# An antibody against a helical face of mouse AIMP2

How do you cover a surface where greasy side chains sit right beside charged and polar ones? Burying the first kind pays, while burying the second costs unless the binder replaces the hydrogen bonds that water supplies. That is the problem at this largely helical site on the GST C-terminal domain of mouse aminoacyl tRNA synthase complex-interacting multifunctional protein 2, or AIMP2.

Here is the target: LFGQKHNAVTLTLIDSWVDIAMFQLREGSSKEKAAVFRSMNSALGRSPWLVGNELTVADVVLWSVLQQTGGSSGAAPTNVQRWLKSCENLAPFSTALQ

And here is our starting binder, an antibody Fv: VH: QVQLQESGPGLVKPSETLSLTCTVSGFSPTSYQDHWVRQAPGKGLEWLGVILYNGATAYNTPFTSRLTISVDTSKNQFSLKLSSVTAADTAVYYCARIGSILNAHWGQGTLVTVSS VL: EIVLTQSPDFQSVTPKEKVTITCRASQSVFFLLHWYQQKPDQSPKLLIKHTTILQSGIPSRFSGSGSGTDFTLTINSLEAEDAATYYCQQTGSGPFTFGQGTKLEIK

Here is the predicted structure of the unmutated complex.
């Protein structure tokens, strides 16, 4: 599913979102987490998924981290809230996140 | 622990192809990006291109017709070839491996001079 | 192509002072802005990844902030060893361009 061929720029962006999930979103300060939500909202204003028109591991990892950290999504920006609803089918993947 | 070292000729004649190899040693992450960056004397850093662990490449726009980046996994090396060089290509060339999470390693750089 | 414009090009500073260097992107790069330090005759060294993530072994006096198009590298209480040229780089869109550099010298 997520092993699809992507160009180098797209793969770099996917890797970057994974880093953001594991550092700023998972372990970051309130200010850093808020900045992550603003950045996600901006990206999701241009596409249905974080990296474009297709679900990628970036979406799975971000979703998984949000579920693990107690769901502060109630104050999430509009595009992130829409994305969260789209991700409800990702629940099985959250337990695979190490 | 990861170490990168550039190698190749220090002098290249105009119109010929500049060819460099970066040898990676030590423990490497599972996912990484291998970059080439150059710096003309007295100037700033210029990104040339990248090759990823799956072989995918991307090149800076001015170099798309002249630059090839490749990987040889059996030798733990990645390489740069820049064709049709001119004096403007004289620079220190750096290789770098950027992994996920706190993992960035740069070679020492190698000066390549383009001169007749 | 995204152009990164740093300010200032050059700054001469006294030890222990706070230094700020800015990087402005011609279009949004979200959080995907990185800071490098390069000392004379040395390779670039990654200081901060993804705007705020301080790299291992980098002193805590370095910090980064910003998002979108406006980014700042801050050095709180400058040390003599911080004399170097600083570059921002973006990876939000290919090609992965660098800023023109900011040279810091110690008075």
């Amino acid at each position: 599913l997520f092993g699809q061929k992507h160009n180098a720029v797209t793969l770099t962006l996917i890797d970057s979102w994974v880093d953001i999930a594991m550092f700023q979103l998972r372990e970051g300060s309130s200010k850093e987490k808020a900045a992550v939500f603003r950045s996600m909202n901006s990206a999701l204003g241009r596409s249905p998924w974080l990296v474009g028109n297709e679900l990628t591991v970036a979406d799975v990892v971000l979703w998984s981290v949000l579920q693990q950290t107690g769901g502060s999504s109630g104050a999430a920006p509009t595009n992130v809230q829409r994305w969260l609803k789209s991700c409800e089918n990702l629940a099985p993947f959250s337990t695979a996140l190490q | 622990q990861v170490q990168l070292q550039e190698s190749g000729p220090g002098l290249v004649k105009p119109s010929e192809t500049l060819s460099l190899t970066c040898t990676v040693s030590g423990f490497s992450p599972t996912s990484y990006q291998d970059h080439w960056v150059r710096q003309a004397p007295g100037k700033g850093l210029e990104w040339l291109g990248v090759i990823l662990y799956n072989g995918a490449t991307a090149y800076n726009t001015p170099f798309t017709s002249r630059l090839t980046i490749s990987v040889d996994t059996s030798k733990n090396q990645f390489s740069l070839k820049l064709s049709s060089v001119t004096a403007a290509d004289t620079a220190v060339y750096y290789c770098a491996r950027i992994g996920s999470i706190l993992n960035a390693h740069w070679g020492q750089g190698t000066l390549v001079t383009v001169s007749s | 192509e995204i152009v990164l414009t740093q300010s200032p090009d050059f700054q001469s500073v006294t030890p222990k002072e706070k230094v700020t260097i800015t990087c402005r992107a011609s279009q949004s790069v979200f959080f995907l802005l990185h800071w490098y330090q390069q000392k004379p005759d040395q390779s670039p060294k990654l200081l901060i990844k993804h705007t705020t993530i301080l790299q291992s072994g980098i002193p805590s006096r370095f910090s980064g902030s910003g998002s979108g198009t406006d980014f700042t590298l801050t050095i709180n209480s400058l040390e003599a060893e911080d004399a170097a040229t600083y570059y921002c780089q973006q990876t939000g869109s290919g090609p992965f361009t660098f800023g023109q550099g900011t040279k810091l010298e110690i008075k």

Every structure and every effect on binding that follows comes from computation, with nothing measured at the bench. Antibody residues carry H: for the heavy chain or L: for the light chain, and target residues have no prefix. Numbering runs sequentially along each chain. We compare each mutant with the working design, the best one so far.

## CDR-L1, CDR-H3 and the Val9 patch

We begin in CDR-L1 with L:p.Phe30Ile, and the predicted effect is strongly positive. The phenylalanine lies against Ser39, Ser42 and Ala43, whereas isoleucine keeps Ser39 and Ala43. Next door, L:Phe31 trades Gln24 and Ala35 for Ser16 and Trp17, and L:Leu32 lets go of Ser16. The smaller side chain may therefore help by letting the neighbouring ring settle in a better place. This mutant becomes the working design.

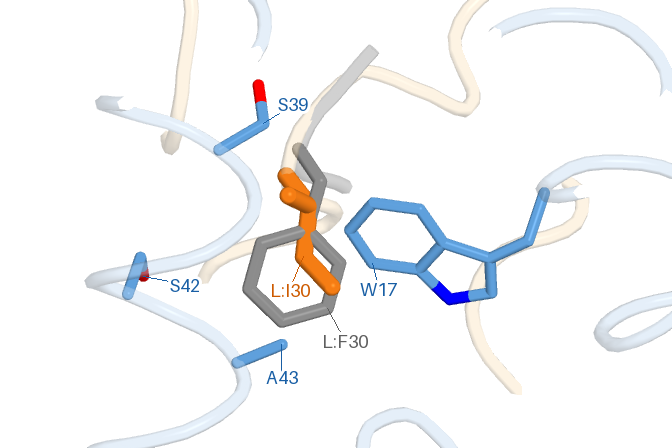
L:p.Phe30Ile near Trp17, Ser39, Ser42 and Ala43, with the old side chain in gray, the new one in orange and target residues in blue. The close-ups each come from a single predicted structure, whose polar contacts are dashed; the description keeps to bonds found in a majority of the models.

For H:p.Ile101Val, in CDR-H3, the predicted effect is neutral. Valine is one carbon shorter, yet it rests on Asp19 and Phe23 just as isoleucine does. That extra carbon apparently contributes little, and the working design stays as it is.

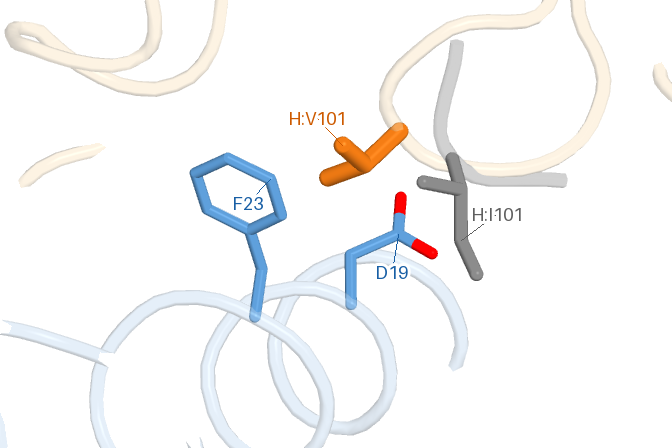
H:p.Ile101Val beside the target's Asp19 and Phe23.

In CDR-L3, L:p.Phe96Arg has a strongly negative predicted effect. The original ring covers Val9 and Thr12. With arginine, the antibody cannot be placed reliably on the target, so we have no new contacts to interpret. A flexible, charged side chain is plausibly a poor partner for the methyl groups of this patch. We keep phenylalanine.

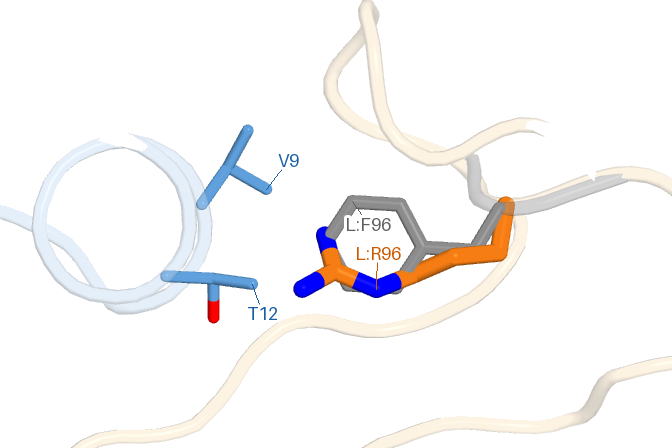
L:p.Phe96Arg laid onto the working design's pose, with Val9 and Thr12.

## Around Ala8 and Phe23

Now take H:p.Thr57Ala in CDR-H2, where the predicted effect is negative. Both threonine and alanine only graze Ala8, so the contacts do not explain the loss. Threonine may help support the loop's shape, and it stays.

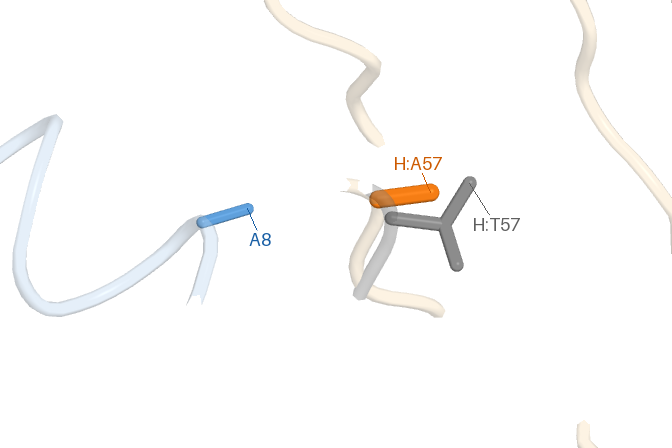
H:p.Thr57Ala next to the target's Ala8.

With H:p.Leu102Phe in CDR-H3, the predicted effect is negative. Either residue sits against Phe23, so pairing two aromatic rings brings no new partner. Over in the light chain, L:Ile30 loses Ala43 and L:Phe31 loses Ser16. Perhaps accommodating the rigid ring shifts the antibody enough to loosen CDR-L1. We set this mutant aside.

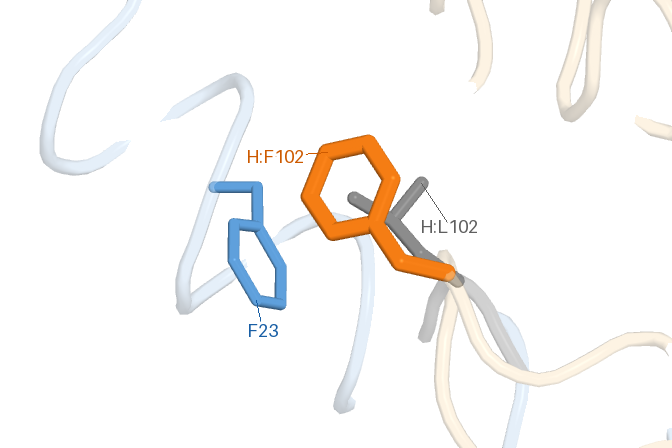
H:p.Leu102Phe and the target's Phe23.

## The light-chain loops, from Val9 to Arg46

One mutant combines H:p.Thr57Tyr with L:p.Ile30Gln, and its predicted effect is negative. Tyrosine, like threonine, hardly reaches Ala8. Glutamine replaces isoleucine's packing on Ser39 and Ala43 with glancing contacts spread over Trp17, Ser39, Ser42, Ala43 and Arg46. Losing a compact nonpolar fit could explain the result, but the heavy-chain change may contribute too. Neither is carried forward.

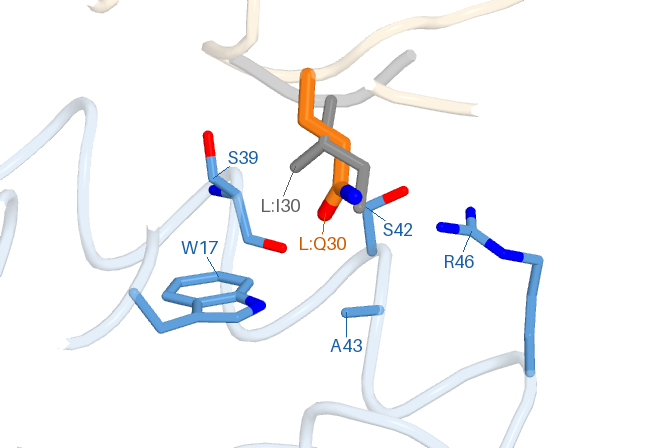
L:p.Ile30Gln among Trp17, Ser39, Ser42, Ala43 and Arg46.

Back in CDR-L3, the predicted effect of L:p.Phe96Gln is strongly negative. Phenylalanine's hold on Val9 and Thr12 disappears, glutamine finds no lasting partner, and L:Thr52 loses its hydrogen bond to Gln24. Since neutral glutamine and charged arginine both fare badly, the likely common cause is removal of the hydrophobic ring. L:Phe96 remains.

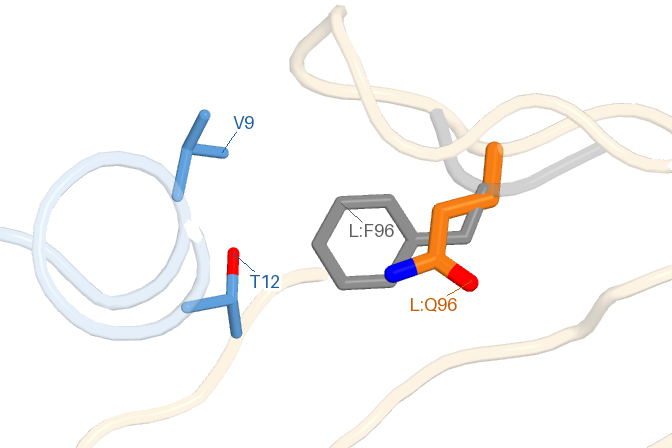
L:p.Phe96Gln opposite Val9 and Thr12.

In the same loop, L:p.Gly92Gln gives a positive predicted effect. Glycine has no stable contact, while glutamine brushes Val9, Leu13 and Arg46. Arg46 also gains a backbone hydrogen bond with L:Ser28 and packing from L:Ile30. The benefit may be partly indirect, with glutamine helping to position the arginine against CDR-L1. We take this change into the working design.

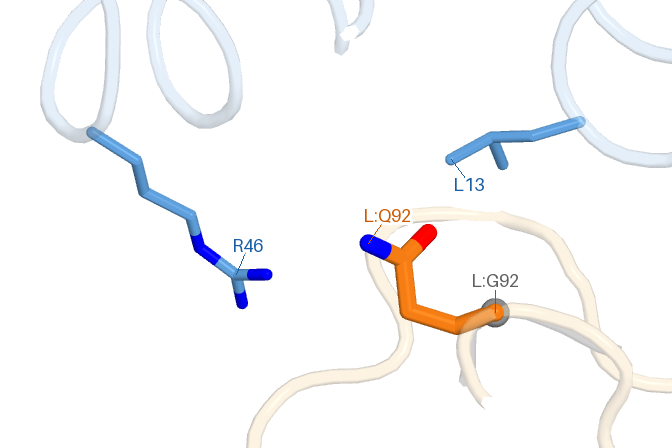
L:p.Gly92Gln with the target's Leu13 and Arg46.

Pair L:p.Ser28Gln in CDR-L1 with L:p.Thr52Lys in CDR-L2, and the predicted effect is strongly negative. Serine's hydrogen bonds to Arg46 give way to a faint touch from glutamine, and L:Ile30 loses Arg46 too. Lysine leans on Gln24 but lacks threonine's hydrogen bond to it. Longer side chains may overshoot partners that short hydroxyl-bearing ones reach neatly, though we cannot divide the cost between the changes. We adopt neither.

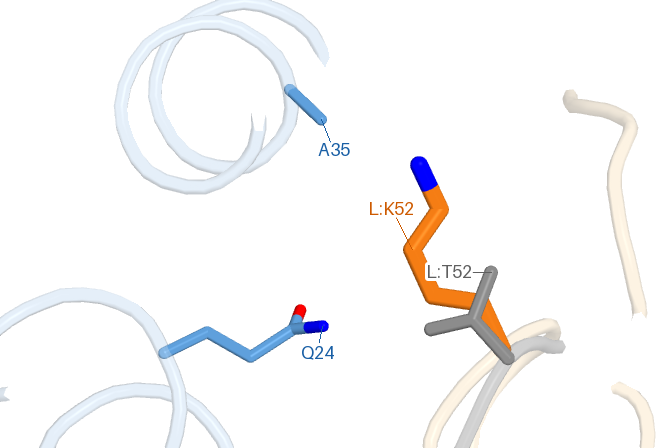
L:p.Thr52Lys near Gln24 and Ala35.

Together, H:p.Ala56Val in CDR-H2 and L:p.Thr91Leu in CDR-L3 have a strongly negative predicted effect. Valine sits on Ala8 as alanine does, and leucine packs against Thr12 where threonine only skims Leu13. These contacts offer no clear reason for the loss. Both changes add bulk, so crowding at either site is possible. The working design is unchanged.

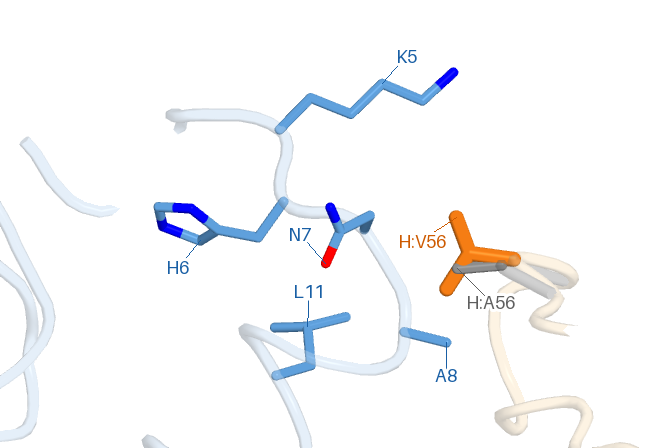
H:p.Ala56Val with Lys5, His6, Asn7, Ala8 and Leu11.

For L:p.Phe31Leu in CDR-L1, the predicted effect comes out negative. The ring covers Ser16, Trp17 and Ile20, while leucine keeps Ile20 and turns toward Ala35, Val36 and Ser39. CDR-L2 gains hydrogen bonds, from L:His50 to Gln24 and from L:Thr52 to Glu32. However, L:Ser28 loses its backbone bond with Arg46, and L:Ile30 comes off Ala43 and Arg46. The broad ring seems to seat CDR-L1 better, and we retain it.

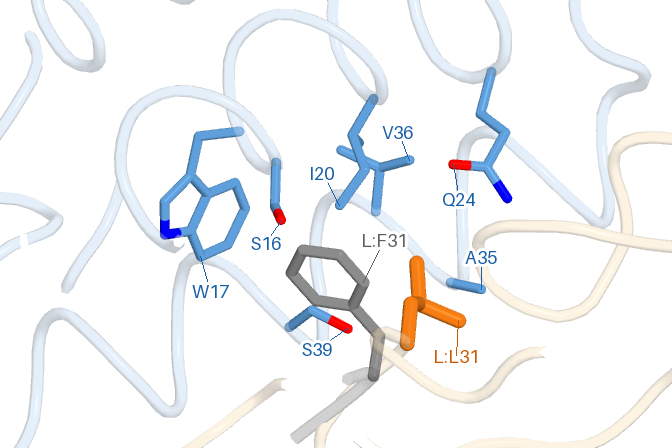
L:p.Phe31Leu amid Ser16, Trp17, Ile20, Gln24, Ala35, Val36 and Ser39.

The CDR-L3 double mutant L:p.Gln92Ser with L:p.Gly94Asp has a strongly negative predicted effect. Serine gives up glutamine's light contacts with Val9, Leu13 and Arg46, while aspartate presses on Val9, which glycine only grazes. L:Ser28 loses its backbone bond with Arg46, and L:Phe31 swaps Ser16 for Ser39. A carboxylate against valine is probably costly, but so may be the loss of glutamine. We leave both changes behind.

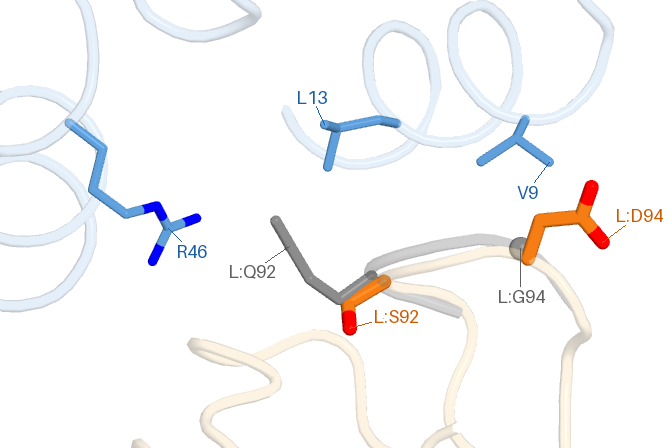
L:p.Gln92Ser and L:p.Gly94Asp with Val9, Leu13 and Arg46.

## Along the target, from Ala8 to Phe23

On the heavy chain, we combine H:p.Ser31Lys in CDR-H1 with H:p.Leu102Arg in CDR-H3, for a positive predicted effect. Lysine, like serine, only brushes Asp15. H:Leu102 has no persistent contact in the current working design, whereas arginine lies against Phe23. H:Tyr53 also gains packing on Leu11 and a hydrogen bond to Asp15.

Arginine is flexible and can pair its charge with an aromatic face, which might explain why this mutant fares better than the one with phenylalanine there. Extra positive charge may also suit a surface bearing Asp15 and Asp19. Neither change is tested alone, so the credit belongs to the pair, and both enter the working design.

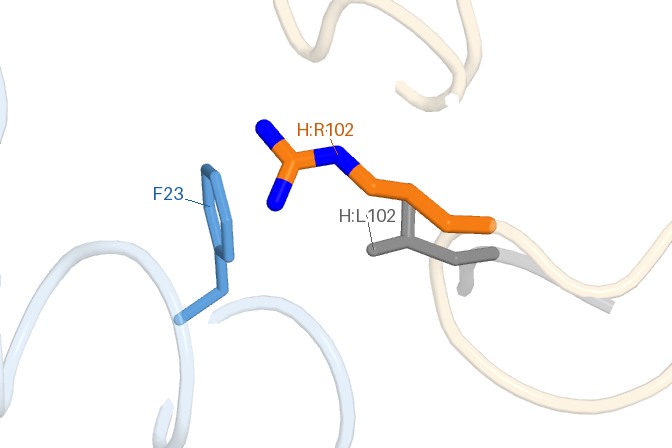
H:p.Leu102Arg beside the target's Phe23.

The predicted effect of L:p.Gly94Leu, in CDR-L3, is strongly negative. Leucine turns glycine's slight touch on Val9 into packing, but L:Phe96 loses that same valine. Both mutants with a side chain here do poorly, which suggests that the loop needs glycine's small size or backbone freedom. Glycine stays.

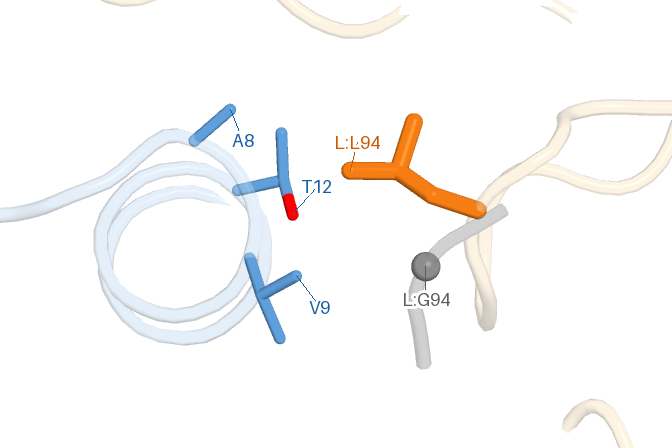
L:p.Gly94Leu near Ala8, Val9 and Thr12.

In CDR-H2, H:p.Leu52Trp is about neutral in its predicted effect. Tryptophan preserves leucine's contacts with Ala8 and Leu11, extends to Thr12 and Asp15, and hydrogen-bonds to Thr12 and the Ala8 backbone. Meanwhile, H:Tyr53 loses its packing on Leu11 and its bond to Asp15. One residue's gain appears to cancel its neighbour's loss, and we stay with leucine.

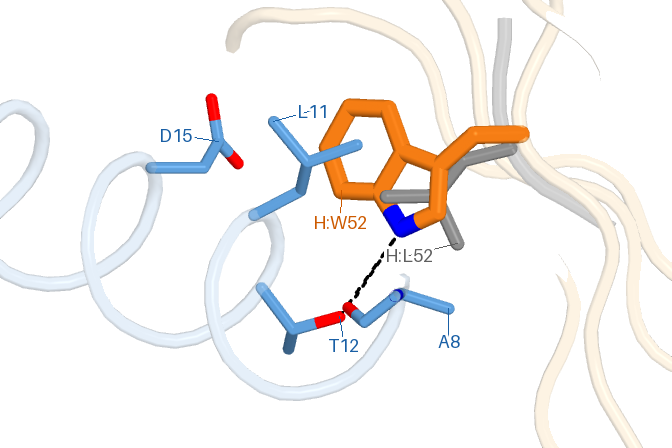
H:p.Leu52Trp with Ala8, Leu11, Thr12 and Asp15.

## The Ser39 patch and the surroundings of Asp19

When L:p.Ile30Thr in CDR-L1 accompanies L:p.Ile53Leu in CDR-L2, the predicted effect is strongly negative. L:Ile30 rests on Ser39 and Ala43, but the smaller, more polar threonine merely skims them, along with Ser42 and Arg46. L:Ile53 covers Phe23 and Gln24, but leucine, with the same atoms branched differently, retains just a trace of contact with Gln24. Either loss of packing could be responsible, and we keep both isoleucines.

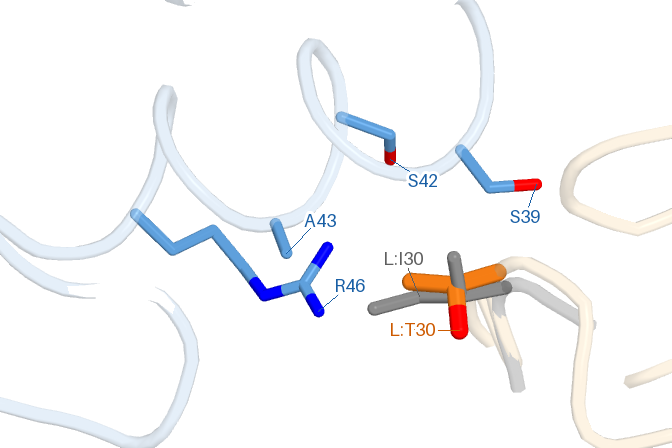
L:p.Ile30Thr facing Ser39, Ser42, Ala43 and Arg46.

With H:p.Ser100Gly in CDR-H3, we see an essentially neutral predicted effect. Both residues make only marginal contact with Asp19, so the hydroxyl seems dispensable. H:Tyr53 loses its packing on Leu11 and its hydrogen bond to Asp15 with no evident penalty, which cautions us against giving those contacts much weight. The working design keeps serine.

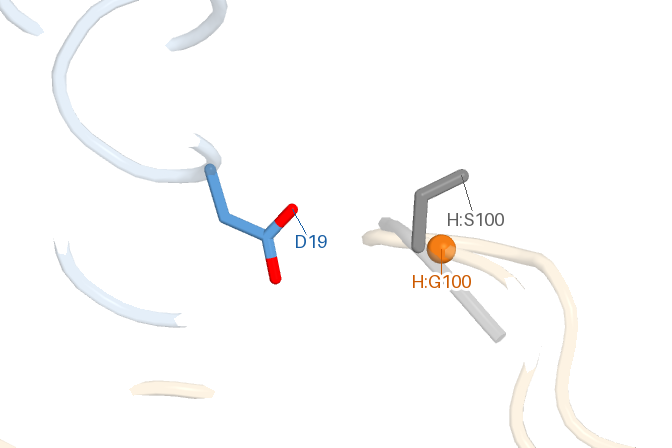
H:p.Ser100Gly next to the target's Asp19.

## The whole interface

The best design in this series carries L:p.Phe30Ile, L:p.Gly92Gln, H:p.Ser31Lys and H:p.Leu102Arg. Relative to the start, their combined predicted effect is strongly positive, and the interface is modelled with confidence.

Here is its sequence: VH: QVQLQESGPGLVKPSETLSLTCTVSGFSPTKYQDHWVRQAPGKGLEWLGVILYNGATAYNTPFTSRLTISVDTSKNQFSLKLSSVTAADTAVYYCARIGSIRNAHWGQGTLVTVSS VL: EIVLTQSPDFQSVTPKEKVTITCRASQSVIFLLHWYQQKPDQSPKLLIKHTTILQSGIPSRFSGSGSGTDFTLTINSLEAEDAATYYCQQTQSGPFTFGQGTKLEIK

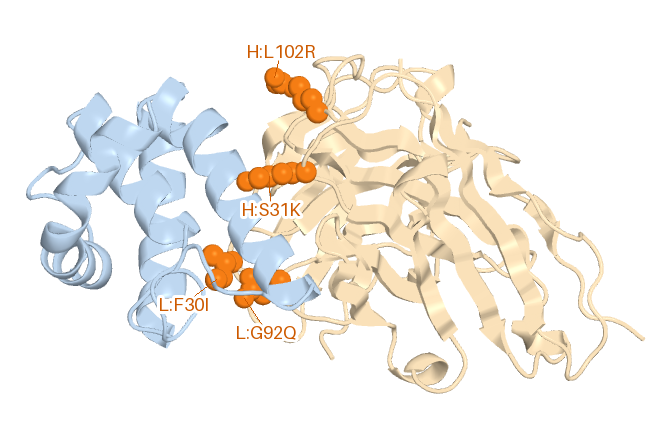
The final complex, with the target in pale blue, the binder in pale orange and the side chains that differ from the start as orange spheres.

So what does this target want? The predictions favor aromatic rings at L:Phe96, over Val9 and Thr12, and at L:Phe31, over Ser16, Trp17 and Ile20. They favor compact, branched L:Ile30 against Ser39 and Ala43 and, less certainly, L:Ile53 against Phe23 and Gln24. Between these patches, polar groups find partners. Asp19 has a salt bridge from L:Lys49 and a hydrogen bond from L:His50, neither of which is varied here, and Gln24 has a hydrogen bond from L:Thr52.

Around that core, the predictions favor L:Gln92, H:Thr57 and the basic pair H:Lys31 and H:Arg102. There is some latitude at H:Leu52 and H:Ile101, which tolerate tryptophan and valine respectively.

They argue against polar replacements for L:Phe96, a side chain at L:Gly94, and phenylalanine in place of L:Ile30 or H:Arg102. Paired changes also suggest caution about enlarging L:Ser28, L:Thr52, H:Ala56 or L:Thr91. Above all, the predictions favor side chains that fit their own patch while leaving their neighbours well seated.